# Fitting an antibody to an Enterococcus DUF1540 protein

This site on a DUF1540 domain-containing protein from Enterococcus posed a mixed chemical problem. Its strands offered hydrophobic side chains and backbone hydrogen-bonding groups, while its loops were rich in polar and charged residues. An antibody Fv had to bury the former while finding partners for the latter.

Target sequence: MAIYYFNKKTDARGNHEVHVISCTHCPEDALFIGVFSTCEEALHKASTTHTSKSFDGCRYCCKDCHNG

Starting Fv: VH: QVQLVQSGAEVKKPGASVKVSCKASGYTNTVQQISWVRQAPGQGIEWMGWIFDLFGDENYAQKVQGRVTMTTDRSTSTAYMDLRSLRSDDTAVYYCARKFYYIYPDGRLKVPDPVWGQGTTVTVSS VL: DVVMTQSPLSLPVTLGQPASISCRSSQSLLDDNGNTYLNWFQQRPGQSPRRLIYKLSNRSSGVPDRFSGSGSGTDFTLKISRVEAEDVGFYYCMQSFYESYTFGGGTKVEIK

Computed backbone of the complex, before any changes:
Amino acid sequence: MAIYYFNKKTDARGNHEVHVISCTHCPEDALFIGVFSTCEEALHKASTTHTSKSFDGCRYCCKDCHNG
Amino acid sequence: QVQLVQSGAEVKKPGASVKVSCKASGYTNTVQQISWVRQAPGQGIEWMGWIFDLFGDENYAQKVQGRVTMTTDRSTSTAYMDLRSLRSDDTAVYYCARKFYYIYPDGRLKVPDPVWGQGTTVTVSS
Amino acid sequence: DVVMTQSPLSLPVTLGQPASISCRSSQSLLDDNGNTYLNWFQQRPGQSPRRLIYKLSNRSSGVPDRFSGSGSGTDFTLKISRVEAEDVGFYYCMQSFYESYTFGGGTKVEIK
Repeated sequence: MAIYYFNKKTDARGNHEVHVISCTHCPEDALFIGVFSTCEEALHKASTTHTSKSFDGCRYCCKDCHNG
Repeated sequence: QVQLVQSGAEVKKPGASVKVSCKASGYTNTVQQISWVRQAPGQGIEWMGWIFDLFGDENYAQKVQGRVTMTTDRSTSTAYMDLRSLRSDDTAVYYCARKFYYIYPDGRLKVPDPVWGQGTTVTVSS
Repeated sequence: DVVMTQSPLSLPVTLGQPASISCRSSQSLLDDNGNTYLNWFQQRPGQSPRRLIYKLSNRSSGVPDRFSGSGSGTDFTLKISRVEAEDVGFYYCMQSFYESYTFGGGTKVEIK
């Protein structure tokens, strides 16, 4: 289980990066998603809560969910 | 205003263990990262590791990996650093620092600057 | 581990004059999002460390604006525009790009 949040700013591909709270590459301006066992669960929750936004996992803390 | 109070000075022999505590003196219903650093006499600062008080993420410096255990007790707002198999070069002042992660009702995450404990002197001598 | 090298080791300064401390990292601290994970800490005599600057140039709360940080991915500078008596002590750079955080060796600032 870990706490997940996303960067309010988008990356170069237009995606909001999803991070665990312990990520050393944390954003300055972030929104809480929830508590989950996997980054896939966090991405799903973020996408269903914020249907107008696109999400990607952080390359450092959410490697299994990172595409860009 | 949260303050961190650490346990008192310790004198230990080589091979012993020491457990330093770090208690937060204010109510906080937040997630916390507790970091530990040390400073040998006349030397610079050395990072030892950190732990999160919920869900247990932890990370230790390679130099102390295998000899250190960091724990938390949320019910008492106290963090602990337990250093085993002490050597004379573990003589230092040990500091805790805490980052508090606040989640506002609108979901915004706020992380103020870290708060530091006053330090705990540990002396390891034969 | 990333090696952090500070200069000078000792910096005698005159009150009201500027001071500058250099730090160099053995690896780049710049990430893909343009953030540079270089921090500056102050330790006054007999006190705990305190963070002055995070992510290269952001001042921590309550830090006077006479302190500023700048640099590139590997070369960094802390400036004090006008040194005051309370600025005496040690200053450390620290990288937080990698999970194994490392500090520079420190710079002692003292008033002439």

Residues were numbered sequentially along each chain, not by an antibody convention. No binder was made or tested, and all structures and outcomes were computed. The starting Fv served as the current lead until a mutant surpassed it.

## 1. Heavy-chain G107I with light-chain D31L and Y37Q

This mutant was predicted to bind far less strongly than the current lead. Heavy-chain position 107 lost its backbone hydrogen bond to target Phe32. Light-chain Leu31 could only pack against target His25, where aspartate had hydrogen-bonded, and Gln37 traded His25 packing for a bond to the target Thr24 backbone.

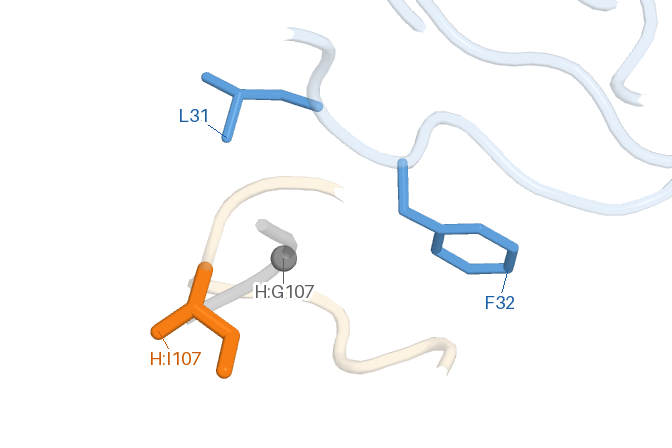
Heavy-chain G107I near target Leu31 and Phe32, with the old side chain gray, the new orange and target residues blue. Only one of the repeated predictions is pictured each time, with dashes for its possible hydrogen bonds; some don't hold up in repeat predictions, and the text doesn't count them.

## 2. Heavy-chain F52L

Computationally, this mutant bound comparably to the current lead. The smaller leucine, in CDR-H2, still touched target Ser22 but no longer Ile21, suggesting that the ring's extra reach mattered little.

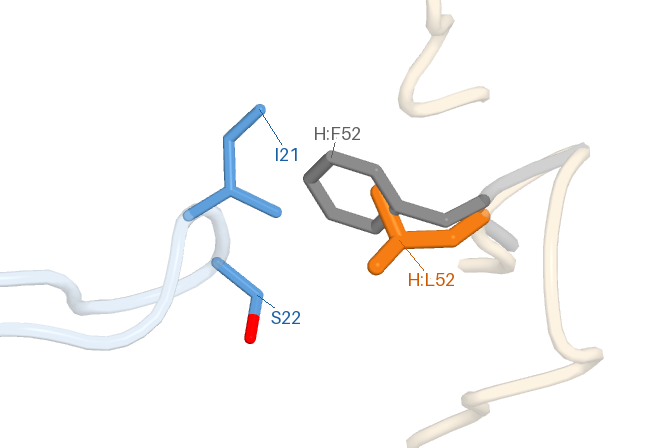
Heavy-chain F52L beside target Ile21 and Ser22.

## 3. Heavy-chain F55L

With F55L, predicted binding came out about equal. Phenylalanine had covered target Met1, Ile3 and Val35, whereas leucine met Ala2 and Ile3. Either hydrophobic shape apparently served.

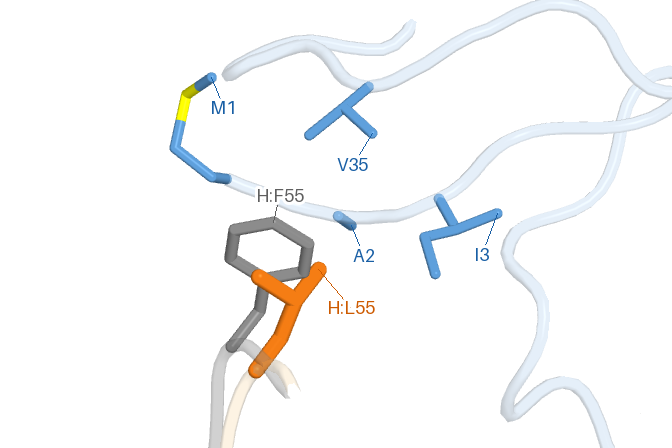
Heavy-chain F55L among target Met1, Ala2, Ile3 and Val35.

## 4. Heavy-chain G107E

G107E was expected to leave the antibody about as able to bind. Glutamate kept the backbone bond to target Phe32, so this CDR-H3 position did not require glycine.

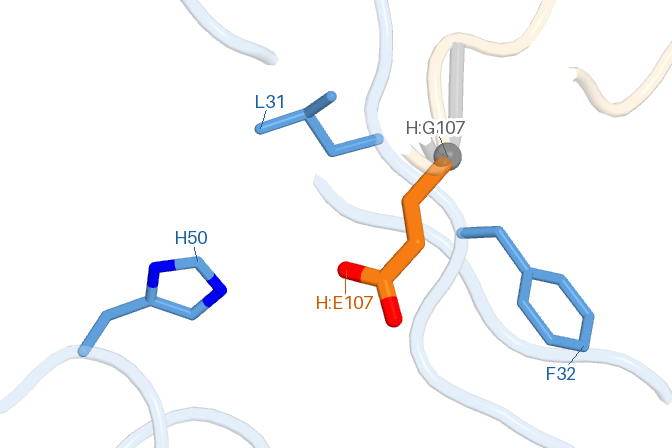
Heavy-chain G107E near target Leu31, Phe32 and His50.

## 5. Heavy-chain W50Q and F52Y with light-chain D32I

Predicted affinity fell sharply. Heavy-chain Tyr52 preserved the contacts with target Ile21 and Ser22, but Gln50 lost tryptophan's packing on Ser22. Light-chain Ile32 replaced a salt bridge to target Arg59 with simple packing. The costs could not be separated.

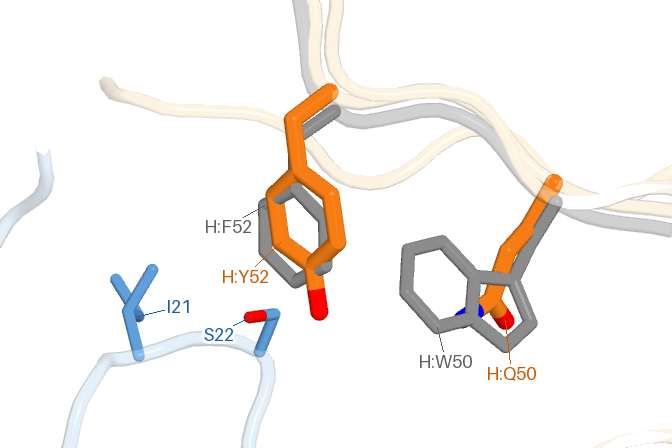
Heavy-chain F52Y and W50Q beside target Ile21 and Ser22.

## 6. Light-chain D32Y, Y54F and F97D

The modelled mutant bound less strongly than the current lead. Light-chain Tyr32 lay against target Arg59 and Tyr60 without a salt bridge, and framework position 54 lost its faint contact with target Glu28. Light-chain Asp97 kept the backbone bonds to target Thr24 and His25 but lacked a ring to cover the histidine.

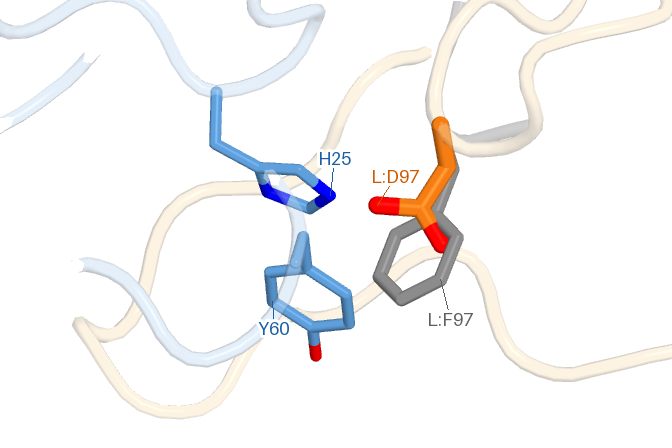
Light-chain F97D near target His25 and Tyr60.

## 7. Light-chain D32T

Computationally, D32T bound comparably to the current lead. Threonine rested against target Arg59, and neighboring light-chain Asp31 gained contact with target Tyr60. The salt bridge thus seemed dispensable, and probably did not alone explain the previous two losses.

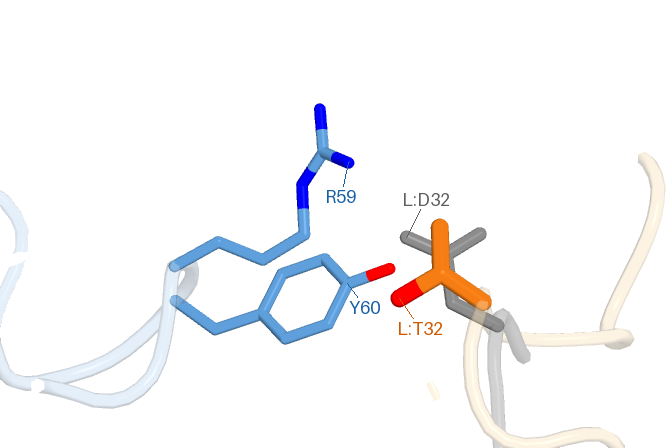
Light-chain D32T beside target Arg59 and Tyr60.

## 8. Heavy-chain L54F, R108Y and L109F

Predicted binding came out stronger, and this mutant became the current lead. Where arginine had packed on target Leu31, heavy-chain Tyr108 lay against target Lys8 and Asp29 and hydrogen-bonded to the latter. Heavy-chain Phe109 retained leucine's contacts with target Tyr5 and Ala30 and added Phe32.

Nearby, heavy-chain Val111 gained packing on target Cys26 and Pro27 and a backbone bond to Glu28. Heavy-chain Phe54 made no lasting contact, so a closer CDR-H3 fit was the likeliest explanation.

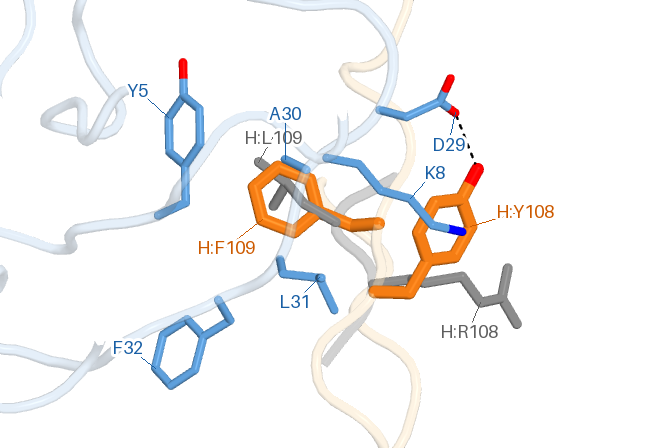
Heavy-chain L109F and R108Y among target Tyr5, Lys8, Asp29, Ala30 and Phe32.

## 9. Heavy-chain Y108W

Y108W was expected to leave the antibody less able to bind. Tryptophan touched target Lys8, Ala30 and Leu31 but lost the hydrogen bond to Asp29. A larger ring apparently could not replace tyrosine's shape and hydroxyl.

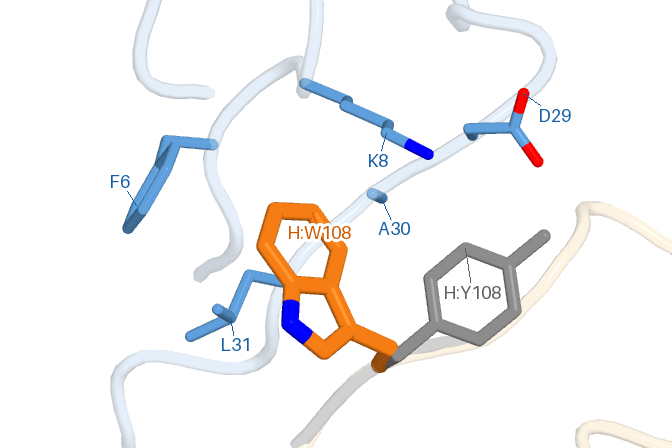
Heavy-chain Y108W near target Lys8, Asp29, Ala30 and Leu31.

## 10. Heavy-chain D57I and Y108R with light-chain Y101L

Predicted affinity dropped steeply. Heavy-chain Arg108 formed no bond to target Asp29 despite its opposite charge, and heavy-chain Val111 lost its backbone bond to target Glu28. Heavy-chain Ile57 picked up target Ala2, while light-chain Leu101 lost contact with target Thr24.

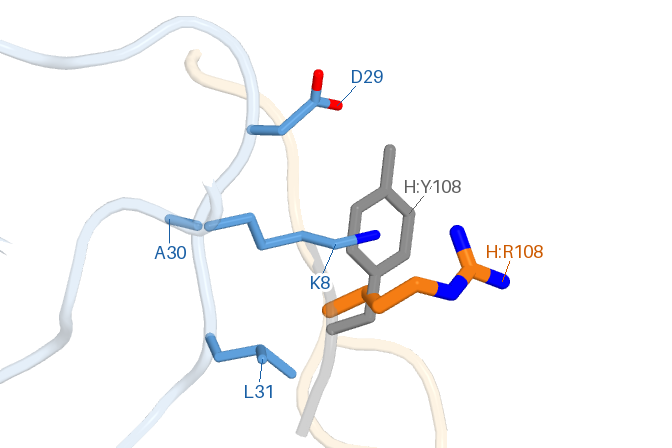
Heavy-chain Y108R near target Lys8, Asp29, Ala30 and Leu31.

## 11. Heavy-chain Y108R, F109L and V111P

This mutant was predicted to bind less strongly than the current lead. The two reversions gave up the hydrogen bond to target Asp29 and the packing on target Phe32. Heavy-chain Pro111, which lacked a backbone NH, lost the hydrogen bond to target Glu28.

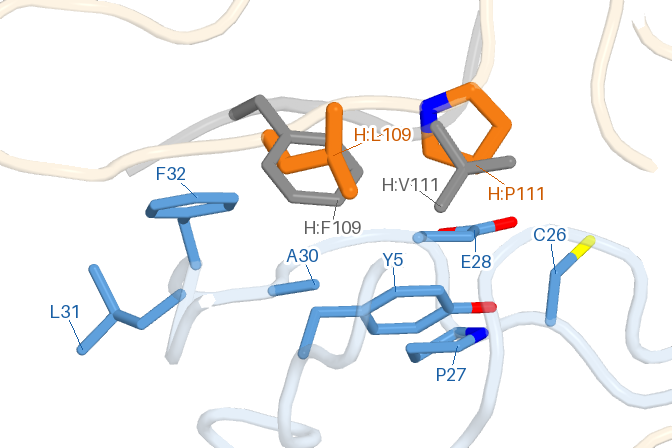
Heavy-chain F109L and V111P near target Tyr5, Cys26, Pro27, Glu28 and Phe32.

## 12. Heavy-chain V111I

Computationally, V111I compared favorably and became the current lead. Isoleucine kept the packing on target Cys26 and Pro27 and the backbone bond to Glu28. Its extra carbon may have filled the space better, although no new contact explained the gain.

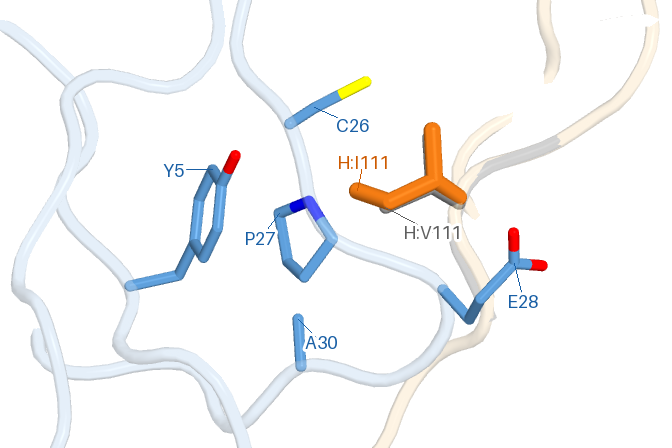
Heavy-chain V111I among target Tyr5, Cys26, Pro27, Glu28 and Ala30.

## 13. Heavy-chain I103L and K110Y with light-chain E99T

Predicted binding came out weaker. Heavy-chain Leu103 and light-chain Thr99 maintained contact with target Phe32 and Thr24, respectively. However, heavy-chain Tyr110 lost lysine's salt bridge to target Asp29, and Tyr108 switched its hydrogen bond from that aspartate to target Lys8. Leaving Asp29 without these partners plausibly contributed.

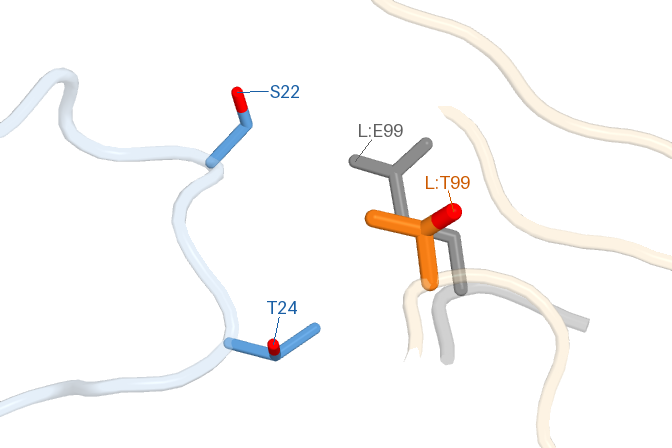
Light-chain E99T beside target Ser22 and Thr24.

## 14. Heavy-chain Y108V with light-chain D31M and Y101R

These mutations were expected to leave the antibody much less able to bind. Heavy-chain Val108 met only target Leu31, and light-chain Arg101 merely grazed target Thr24. Light-chain Met31 kept its packing but lost the hydrogen bond to target His25, while the bond from light-chain Asn33 to target Glu17 also vanished.

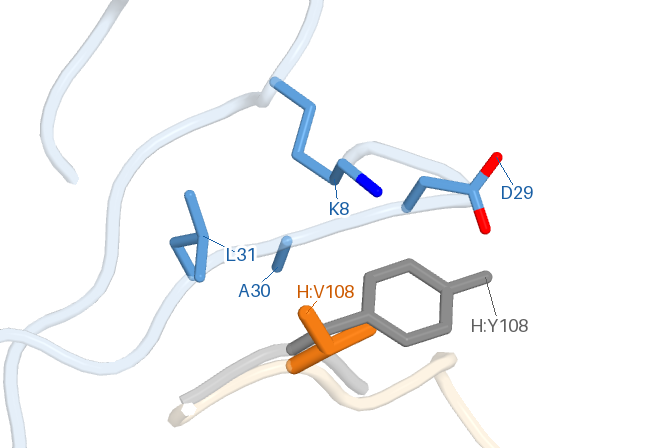
Heavy-chain Y108V near target Lys8, Asp29, Ala30 and Leu31.

## 15. Heavy-chain F55S, Y101R and I103F

Predicted affinity fell a long way. Heavy-chain Ser55 lost contact with target Val35, and Trp50 came away from target Ser22. Heavy-chain Arg101 and Phe103 still touched target Ile21 and Phe32, respectively. Placing a charge against isoleucine may have been costly, but the contacts singled out no cause.

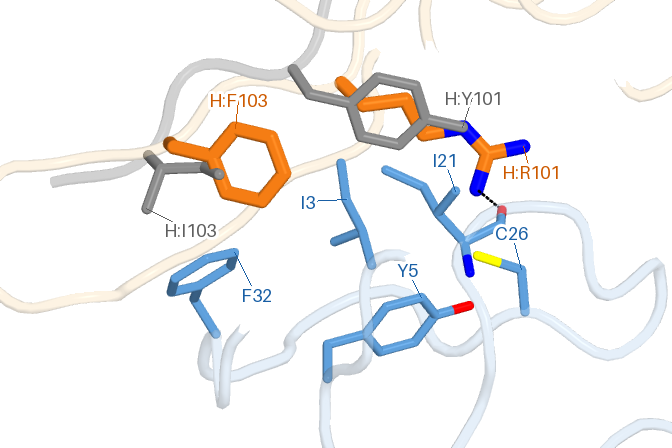
Heavy-chain Y101R and I103F near target Ile3, Tyr5, Ile21 and Phe32.

## 16. Heavy-chain Y108R with light-chain D31L and F97K

The modelled mutant bound far less strongly than the current lead. Heavy-chain Arg108 again missed target Asp29, and light-chain Lys97 lost the backbone bonds to target Thr24 and His25. As with every hydrophobic replacement of light-chain Asp31, the hydrogen bonds from positions 31 and 33 to target His25 and Glu17 disappeared.

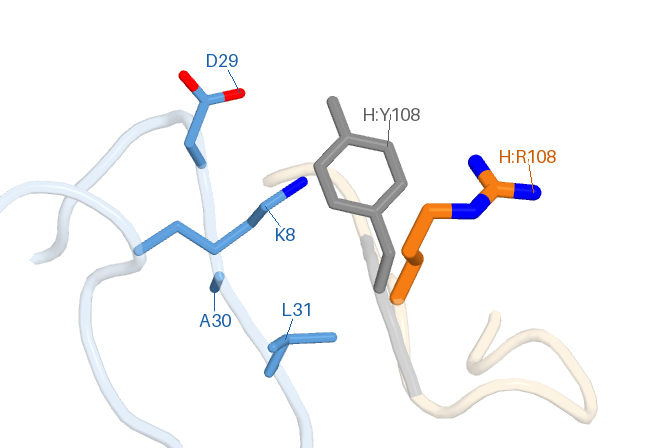
Heavy-chain Y108R near target Lys8, Asp29, Ala30 and Leu31.

## 17. Heavy-chain Y102D and P114D with light-chain Y101L

Computationally, this mutant compared favorably and became the current lead. Neither heavy-chain position steadily touched the target, before or after. Light-chain Leu101 and Glu99 both lost packing on target Thr24, while light-chain Ser96 gained a backbone hydrogen bond to it. These contacts did not clearly explain the gain, but Y101L, also present in mutant 10, was evidently tolerable here.

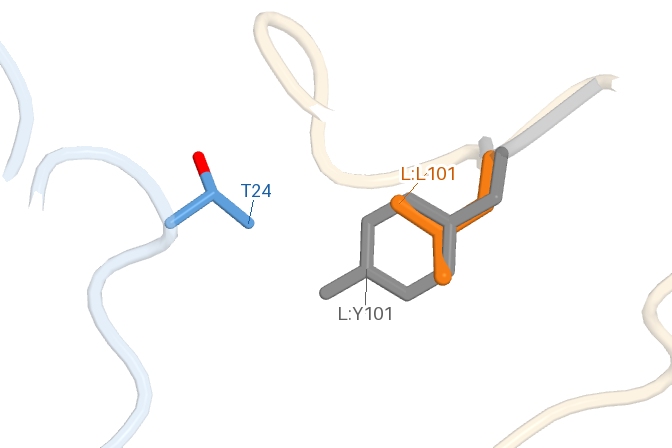
Light-chain Y101L beside target Thr24.

## What the predictions favored

Mutant 17 was the best overall and was predicted to bind far better than the starting Fv. It carried heavy-chain L54F, Y102D, R108Y, L109F, V111I and P114D, plus light-chain Y101L.

Final Fv: VH: QVQLVQSGAEVKKPGASVKVSCKASGYTNTVQQISWVRQAPGQGIEWMGWIFDFFGDENYAQKVQGRVTMTTDRSTSTAYMDLRSLRSDDTAVYYCARKFYDIYPDGYFKIPDDVWGQGTTVTVSS VL: DVVMTQSPLSLPVTLGQPASISCRSSQSLLDDNGNTYLNWFQQRPGQSPRRLIYKLSNRSSGVPDRFSGSGSGTDFTLKISRVEAEDVGFYYCMQSFYESLTFGGGTKVEIK

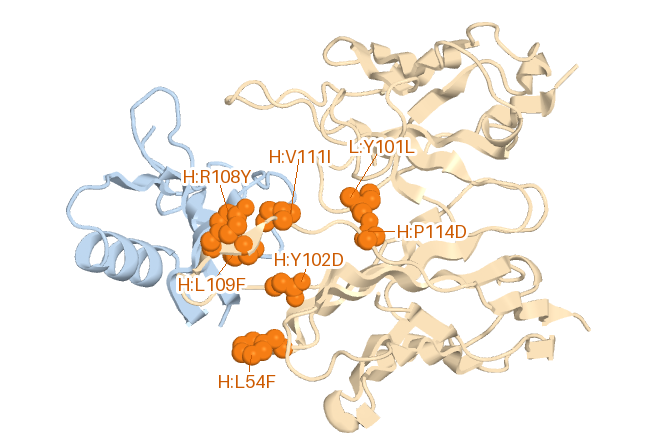
The final complex, with the target pale blue, the binder pale orange and side chains that differ from the start as orange spheres.

The predictions favored a CDR-H3 whose positions 107, 109 and 111 paired backbone to backbone with target Phe32, Ala30 and Glu28. Along this heavy-chain stretch, they preferred tyrosine at 108 to bond with target Asp29, and isoleucine at 111 against target Cys26 and Pro27. Phenylalanine at 109, against target Tyr5 and Phe32, and lysine at 110 also looked useful, though neither was tested alone.

Around target His25, the favored designs kept light-chain Asp31 as a hydrogen-bond partner and Phe97 and Tyr37 as aromatic cover. There was more freedom at heavy-chain 52 and 55, which each accepted leucine, and at light-chain 32, which accepted threonine.

The clearest mutation to avoid was tryptophan at heavy-chain 108. With less certainty, because they came in combinations, the predictions also disfavored arginine or valine there, isoleucine at heavy-chain 107, proline at heavy-chain 111, hydrophobic residues at light-chain 31 and charged ones at light-chain 97.